Q: Which surface of CutA, a divalent-cation tolerance protein from Catenovulum, does this 94-residue minibinder cover?

Target sequence: MKCLTPIQISVACADKDEAQKIAKVLLEQNLAACCQITENLLSIYKWQGKVEQANECMLVIKSVRSCFEQISQQVKRIHSYQVAEIIALEIQEIEPAYEQWLLEQINSKTTPISPKNR

Starting binder sequence: SSEEERERRLTREELREIERLIREAAEALERGDREGVLEALRRIKRIIRRAHTEAAEFQIEFLERAEESGEEEDLRSVIRKLKRGFRGAADYYR

Predicted complex (target, then binder):
């Protein structure tokens, strides 16, 4: 099946350094086209019957459906959380030039024919 | 019975012990017992090291920064990180 459907993956991370380490690995392995980190995420949740909070980071990953399992493996290897929060959504609408760029980043062996050569 | 000394998962019993120690650290912090907090964190660190994973190294770095600081705000922050990091771990152990 065509597994090049663009997806956005959200990963809750303990801090910026963790998110950056994960992002670097995913980009180096051509598993993500880009990663964006949102700092100062306030998470509110229950822990042992009490409402707790934490300051976290959200790592947002642009990739394709076929990469999800490998991305999850890399996140779990690095992630400090015992139960990882990794959620993917399919991208319903995507600007065509951006989609082309995204797909080319995932396929690292392809050198664009048309880009200016300097 | 199993192989150890290499990368491995923490056991359910180890995860429960960490949860007890996190609670102990949080209670010590609320009563101003800084030494009690640091002792609980050191015990947590010893257990986490048994996994020998990159994730464990990340967690240890958080703990060591808070231990070096010793400031109440930093100790509170790392306890919150531990609560979040081990959320669901023993309860949903596989």
């Amino acid at each position: 099946m065509k597994c090049l459907t663009p997806i956005q993956i959200s990963v809750a991370c303990a801090d910026k350094d963790e998110a950056q380490k994960i992002a670097k690995v995913l980009l180096e392995q051509n598993l993500a086209a880009c990663c964006q980190i949102t700092e100062n995420l306030l998470s509110i949740y229950k822990w042992q019957g009490k409402v707790e909070q934490a300051n976290e980071c959200m790592l947002v990953i642009k990739s394709v459906r076929s990469c999800f399992e490998q991305i999850s493996q890399q996140v779990k290897r690095i992630h400090s959380y015992q139960v990882a929060e990794i959620i993917a959504l399919e991208i319903q609408e995507i600007e065509p030039a951006y989609e082309q760029w995204l797909l080319e980043q995932i396929n690292s062996k392809t050198t664009p024919i048309s880009p200016k050569n300097r | 019975s199993s192989e150890e000394e290499r990368e491995r998962r923490l056991t359910r019993e180890e995860l429960r012990e960490i949860e007890r120690l996190i609670r102990e650290a949080a209670e010590a912090l609320e009563r101003g017992d800084r030494e009690g907090v640091l002792e609980a964190l050191r015990r947590i660190k010893r257990i986490i090291r048994r996994a020998h994973t990159e994730a464990a190294e990340f967690q240890i770095e958080f703990l060591e920064r808070a231990e070096e600081s010793g400031e109440e705000e930093d100790l509170r922050s790392v306890i919150r990180k531990l609560k979040r990091g081990f959320r669901g771990a023993a309860d949903y152990y596989r």

A: It covers a patch running from the target's Ala14, Asp15 and the helix beside them, across the loop bearing Ser80 and Gln82, to strands carrying Tyr45, Trp47 and several glutamates. Every structure and binding outcome here is computed, not measured. Each candidate is compared with the reference, the best design so far.

Q: Say we put Phe62→Trp into the binder's fourth helix. Gain, loss or no real change?

A: A predicted gain. Phe62 rests against the target's Ala14 and Asp15. Tryptophan keeps Ala14, reaches Ser80 and hydrogen-bonds to Asp15, so a ring with a donor seems to suit this acidic spot. Binder Lys81 also trades its bond to the Ala14 backbone for a salt bridge with Asp15. This becomes the reference.

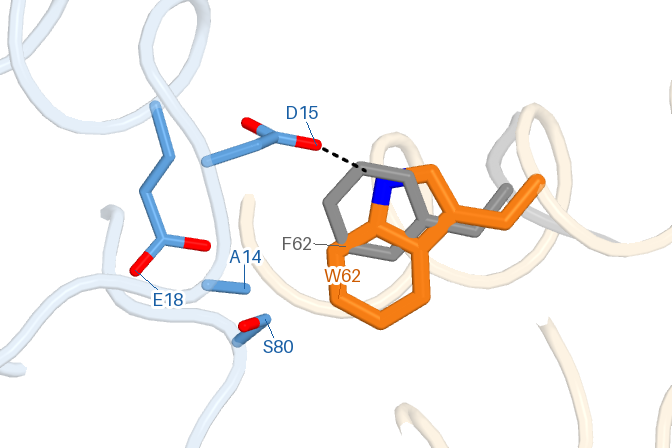
Phe62→Trp, with the old side chain gray, the new one orange, and target Ala14, Asp15, Glu18 and Ser80 blue. Here and below, any dashes link polar atoms that lie close in one sampled model; the text follows the consensus of the predictions, so the two can differ.

Q: How would you rate Lys83→Glu, in the fifth helix?

A: Harmful, by prediction. Lys83 lies against the target's Trp47 and pairs with its Glu52. With glutamate the binder cannot be placed reliably, plausibly because attraction to Glu52 turns into repulsion. Lysine stays.

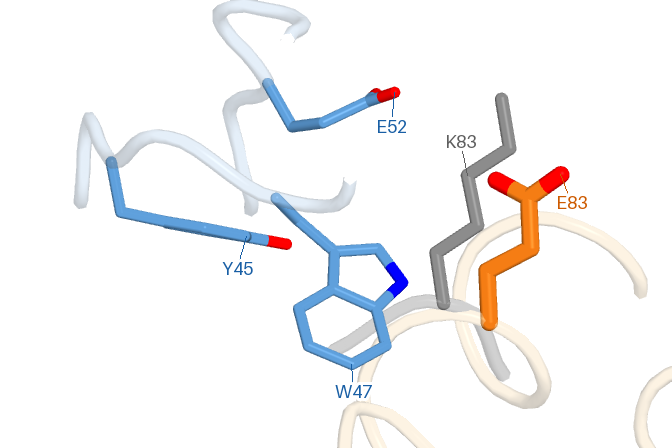
Lys83→Glu beside target Tyr45, Trp47 and Glu52.

Q: Is complex formation favoured or disfavoured by Ala55→Gln, Trp62→Gln and Arg84→Tyr together?

A: Disfavoured, in the model. Binder Gln55 adds hydrogen bonds to the backbone of target Arg77, His79 and Tyr81, but Gln62 only grazes the tryptophan's partners. Tyr84 hydrogen-bonds to target Glu85, where arginine forms salt bridges with Glu56 and Glu85. No single mutation can be blamed, and none is kept.

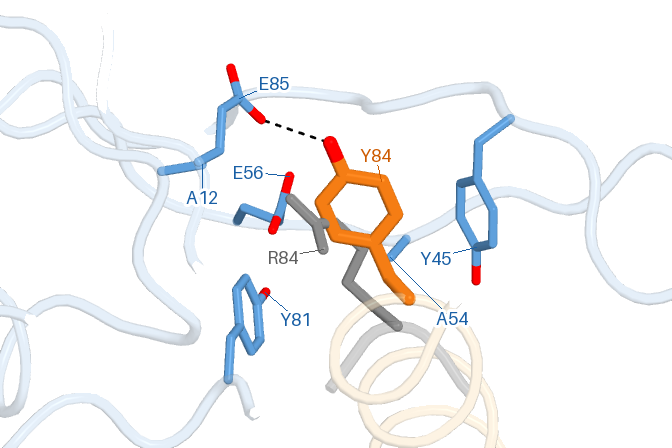
Arg84→Tyr among target Tyr45, Ala54, Glu56, Tyr81 and Glu85.

Q: Does Gln59→Tyr, in the fourth helix, bring a gain or a loss?

A: A computed gain. Glutamine hydrogen-bonds to the backbone of target Ser80. Tyrosine does so too and also lies against that residue, as binder Phe58 now does. Fuller coverage of this loop may be the benefit. This is the new reference.

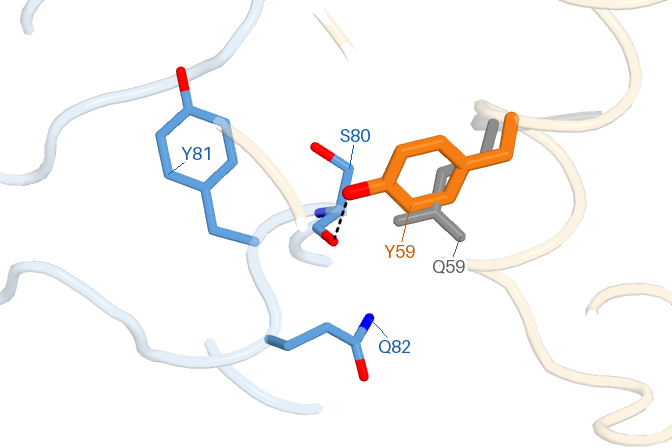
Gln59→Tyr beside target Ser80, Tyr81 and Gln82.

Q: What is your rating of Lys83→Trp?

A: Very harmful, the prediction says. No trustworthy arrangement of the complex emerges. Like glutamate, tryptophan cannot pair with target Glu52, which suggests that the site wants lysine's positive charge on a slim chain. It is dropped.

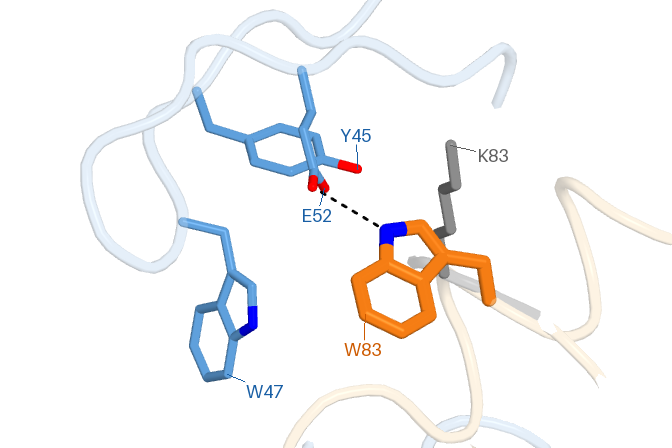
Lys83→Trp near target Tyr45, Trp47 and Glu52.

Q: Does Trp62→Arg favour the complex?

A: The predicted binding is about the same. Arginine gives up the ring's packing on target Ala14 and Ser80 but forms a salt bridge with Asp15, while binder Lys81 loses its own. The new charge pair may offset those losses. Trp62 remains.

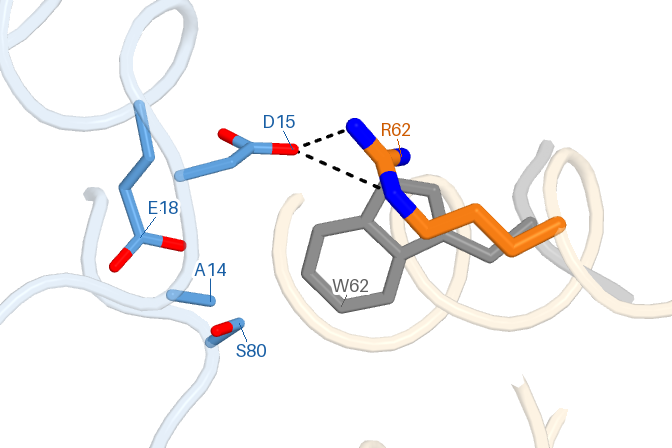
Trp62→Arg with target Ala14, Asp15, Glu18 and Ser80.

Q: Suppose we make Glu19→Gln in the second helix. Gain, loss or neither?

A: A predicted loss. Either side chain only brushes the target's Trp47 and Gln48, and binder Leu15 and Arg87 even gain contacts. The contacts do not explain this result. Glu19 stays.

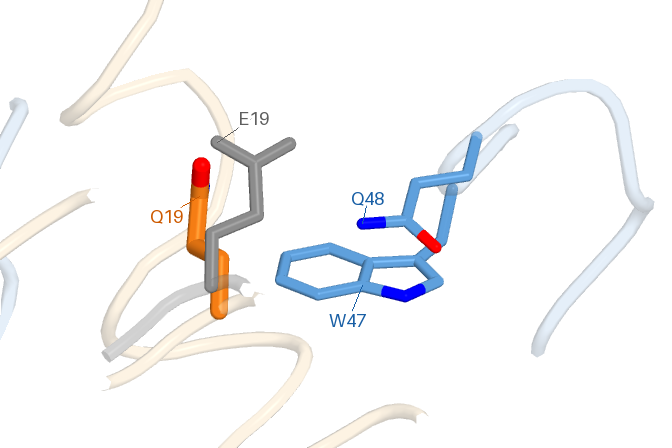
Glu19→Gln near target Trp47 and Gln48.

Q: How does Phe86→His, in the fifth helix, rate?

A: Harmful, as modelled. Both rings rest on target Gln82, and the histidine's backbone adds a hydrogen bond to Trp47. The contacts offer no clear cause, and phenylalanine is retained.

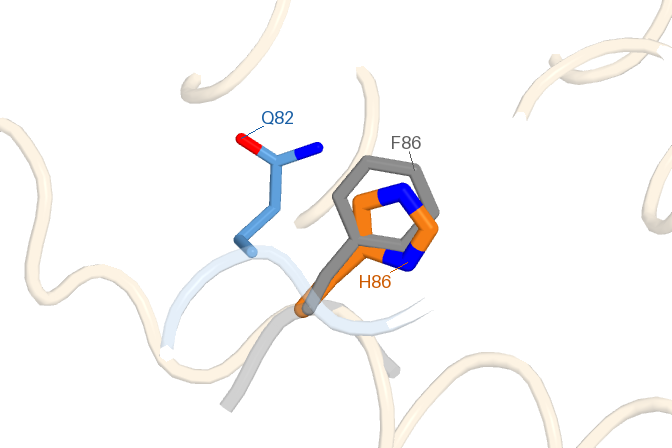
Phe86→His against target Gln82.

Q: Is the complex favoured by Gly88→Gln, in the loop after that helix?

A: It is predicted to be disfavoured. Glycine scarcely reaches target Val83, whereas glutamine lies against it. The extra contact does not help, perhaps because the loop needs backbone angles that glycine adopts more easily. Gly88 stays.

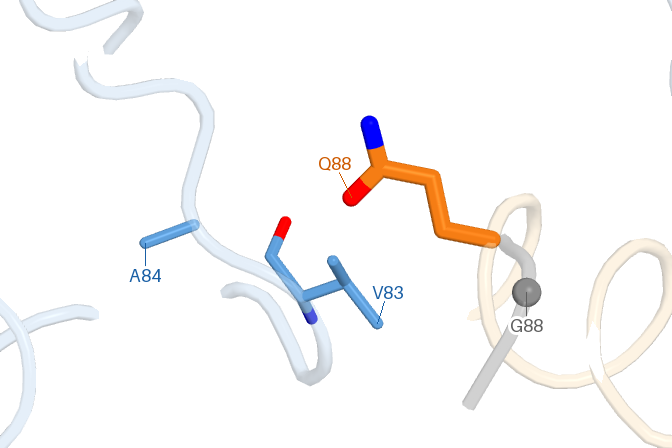
Gly88→Gln beside target Val83 and Ala84.

Q: Take Arg84→Asn, Phe86→Leu and Tyr92→Phe together. Gain or loss?

A: A large predicted loss. The binder's position becomes uncertain. In the reference, Arg84 pairs with target Glu56 and Glu85, Phe86 rests on Gln82, and Tyr92 has no consistent partner. Short, neutral asparagine is a natural suspect, but its effect is not isolated. All are discarded.

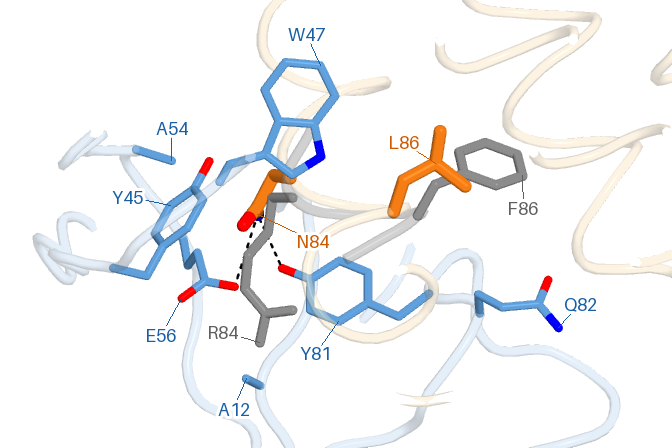
Arg84→Asn and Phe86→Leu with target Tyr45, Trp47, Glu56, Tyr81 and Gln82.

Q: Rate the combination of Phe58→Tyr, Arg80→Leu and Lys81→Ile.

A: Strongly harmful, by prediction. Binder residue 58 leaves the target's Glu18, Lys21 and Ile78 and meets Ala14, while binder Trp62 loses its hold. Ile81 cannot keep the salt bridge to target Asp15, and binder residue 80 is peripheral either way. The blame cannot be divided, and the reference stands.

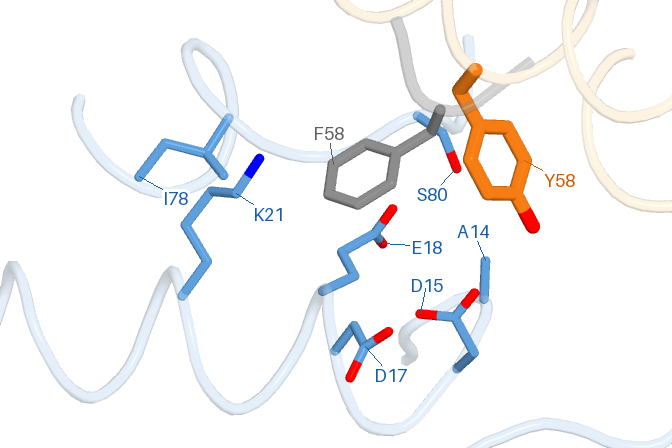
Phe58→Tyr among target Ala14, Glu18, Lys21, Ile78 and Ser80.

Q: Would Phe58→Trp alone favour or disfavour the complex?

A: Favour it, in the model. Tryptophan still covers target Glu18, Lys21 and Ser80, extends to Asp17 and hydrogen-bonds to the backbone of Ile78. Its broad ring and NH, which phenylalanine lacks, probably fit this patch better. It joins the reference.

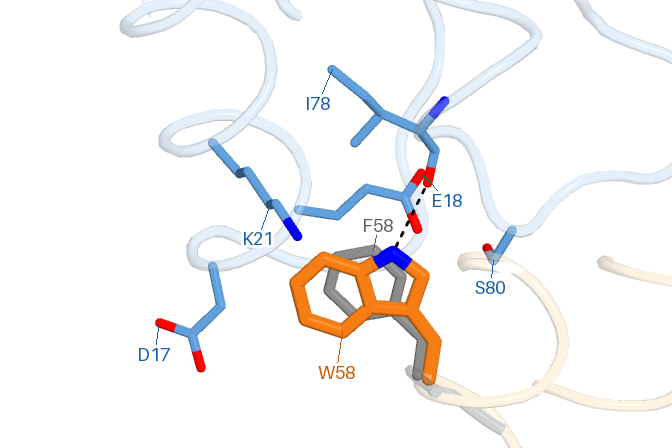
Phe58→Trp among target Asp17, Glu18, Lys21, Ile78 and Ser80.

Q: And Arg84→Tyr by itself: gain, loss or no real change?

A: A large computed loss. Tyrosine preserves the packing on target Tyr45, Ala54, Glu56 and Tyr81 and the backbone bond to Tyr45. However, the salt bridges with Glu56 and Glu85 give way to a hydrogen bond to Glu85. Filling this acidic site seems insufficient without a positive charge, so arginine stays.

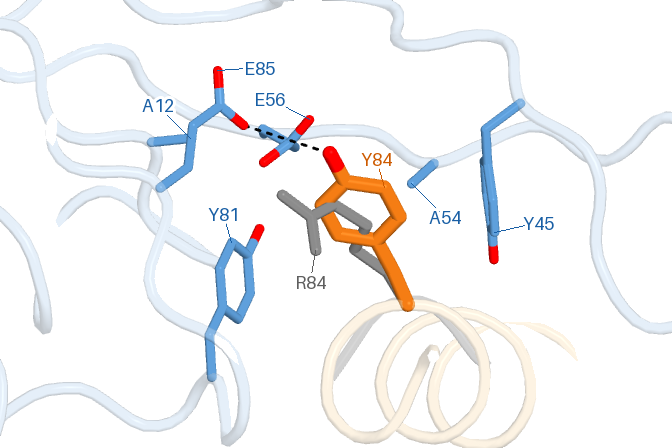
Arg84→Tyr with target Tyr45, Ala54, Glu56, Tyr81 and Glu85.

Q: How do you rate Arg23→Pro, Ala55→Gly and Tyr59→Trp as a set?

A: Beneficial, according to the prediction. Pro23 loses the hydrogen bond to target Gln48, though the backbone of binder Glu19 now makes one. Gly55 gives up alanine's packing on target Ser80, while Trp59 keeps both of tyrosine's interactions there, and binder Leu15 regains target Gln82. Proline and glycine usually destabilize helices, and the credit cannot be assigned. All three enter the reference.

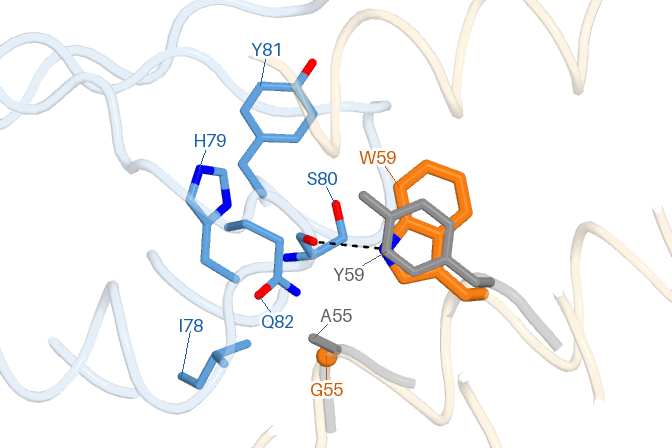
Ala55→Gly and Tyr59→Trp along target Ile78, His79, Ser80, Tyr81 and Gln82.

Q: Is complex formation helped or hindered by Lys81→Tyr, in the fifth helix?

A: Greatly hindered, as computed. Here Lys81 bonds to the backbone of target Ala14 and pairs with Asp15. Tyrosine only skims Ala14 and Asn55, and binder Trp62 also lets go of Asp15. That acidic loop seems to need a positive partner, so lysine stays.

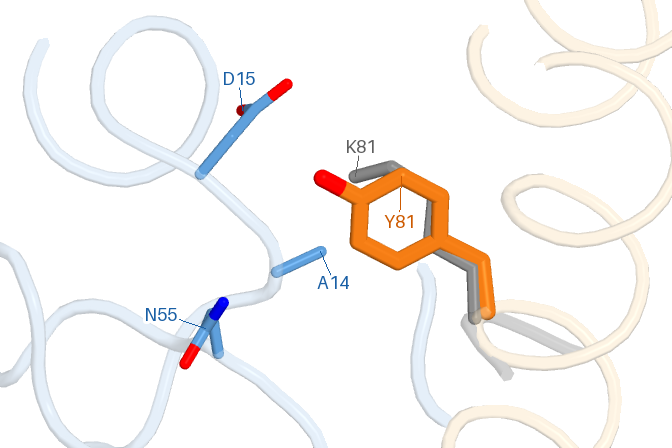
Lys81→Tyr near target Ala14, Asp15 and Asn55.

Q: Say we introduce Trp62→Tyr. Is there a gain or a loss?

A: A predicted loss. Tyrosine still touches target Asp15, but hydrogen-bonds to Glu18 instead and leaves Ala14 and Ser80. Binder Lys81 loses its salt bridge too. Tryptophan and arginine, which fare best here, both bond to Asp15, so that link may be what counts. Trp62 is kept.

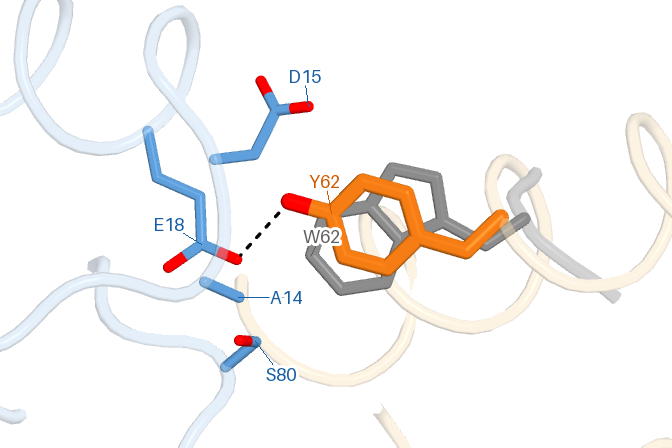
Trp62→Tyr beside target Ala14, Asp15, Glu18 and Ser80.

Q: How does Phe86→His rate in the present reference?

A: Neutral, by prediction. Histidine only grazes target Gln82, on which phenylalanine rests, while binder Lys83 gains a backbone bond to Trp47 and Lys81 loses its bond to Ala14. The earlier penalty evidently depends on context. Phe86 remains.

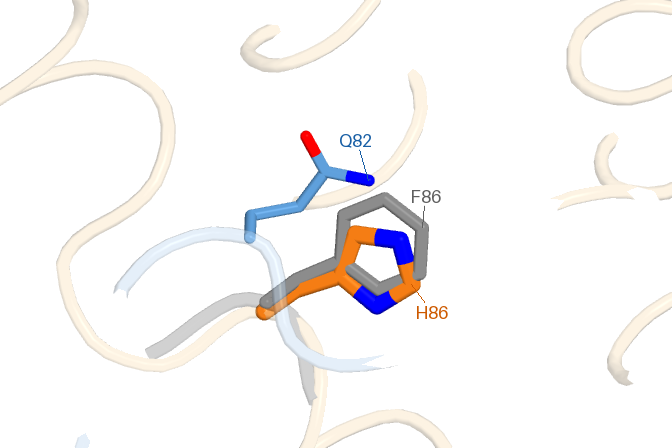
Phe86→His next to target Gln82.

Q: Do Trp58→Ser, Trp59→Phe and Arg84→Ile together favour the complex?

A: They strongly disfavour it in the model. Ser58 hardly reaches target Lys21, vacating the tryptophan's patch. Phe59 lies against Ser80 but has no donor for its backbone. Ile84 keeps arginine's packing without the salt bridges. Each could contribute, and none is carried forward.

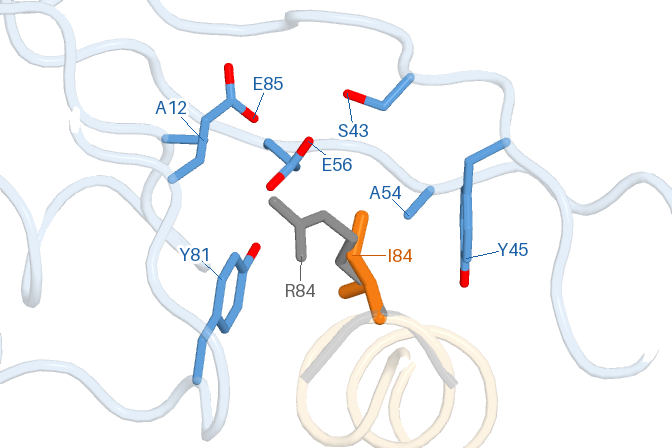
Arg84→Ile among target Tyr45, Ala54, Glu56, Tyr81 and Glu85.

Q: What about Pro23→His in the second helix: gain, loss or neither?

A: No real change is predicted. Proline just brushes target Gln48, histidine has no lasting contact, and binder Glu19 still hydrogen-bonds to Gln48, though no longer through its own backbone. Position 23 appears peripheral, and proline stays.

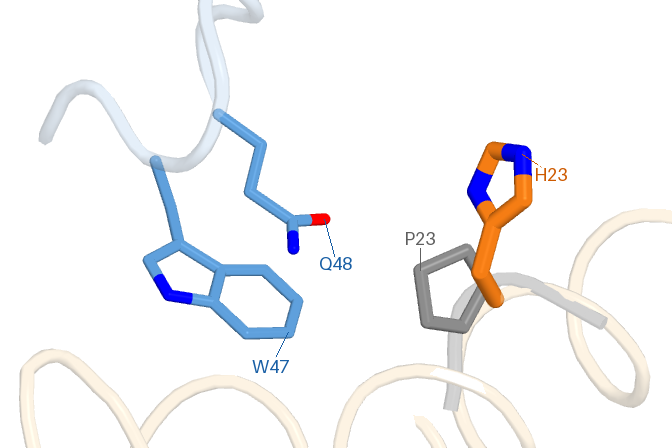
Pro23→His near target Trp47 and Gln48.

Q: Which design is best overall?

A: The one carrying Arg23→Pro, Ala55→Gly, Phe58→Trp, Gln59→Trp and Phe62→Trp. Its interface is modelled with confidence, and it is predicted to bind far better than the start.

Final binder sequence: SSEEERERRLTREELREIERLIPEAAEALERGDREGVLEALRRIKRIIRRAHTEGAEWWIEWLERAEESGEEEDLRSVIRKLKRGFRGAADYYR

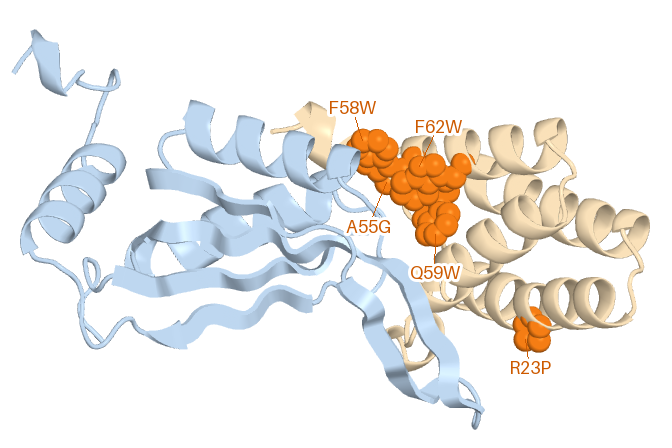
The whole final complex, with the target pale blue, the binder pale orange and side chains that differ from the start as orange spheres.

Q: What does this target want from a binder?

A: The predictions favour long, positive side chains facing its acids: binder Lys81 at Asp15, Lys83 at Glu52 and Trp47, and Arg84 at Glu56 and Glu85. Along the binder's fourth helix they favour large rings that also donate hydrogen bonds: Trp58 to the target's Ile78 backbone, tyrosine or tryptophan at 59 to its Ser80 backbone, and Trp62 to its Asp15, where arginine does about as well.

They argue against replacing those positive residues with neutral or acidic ones, even when packing survives, and against tyrosine at binder position 62. They also favour keeping binder Glu19 and Gly88, for less clear reasons, while position 23 tolerates either proline or histidine.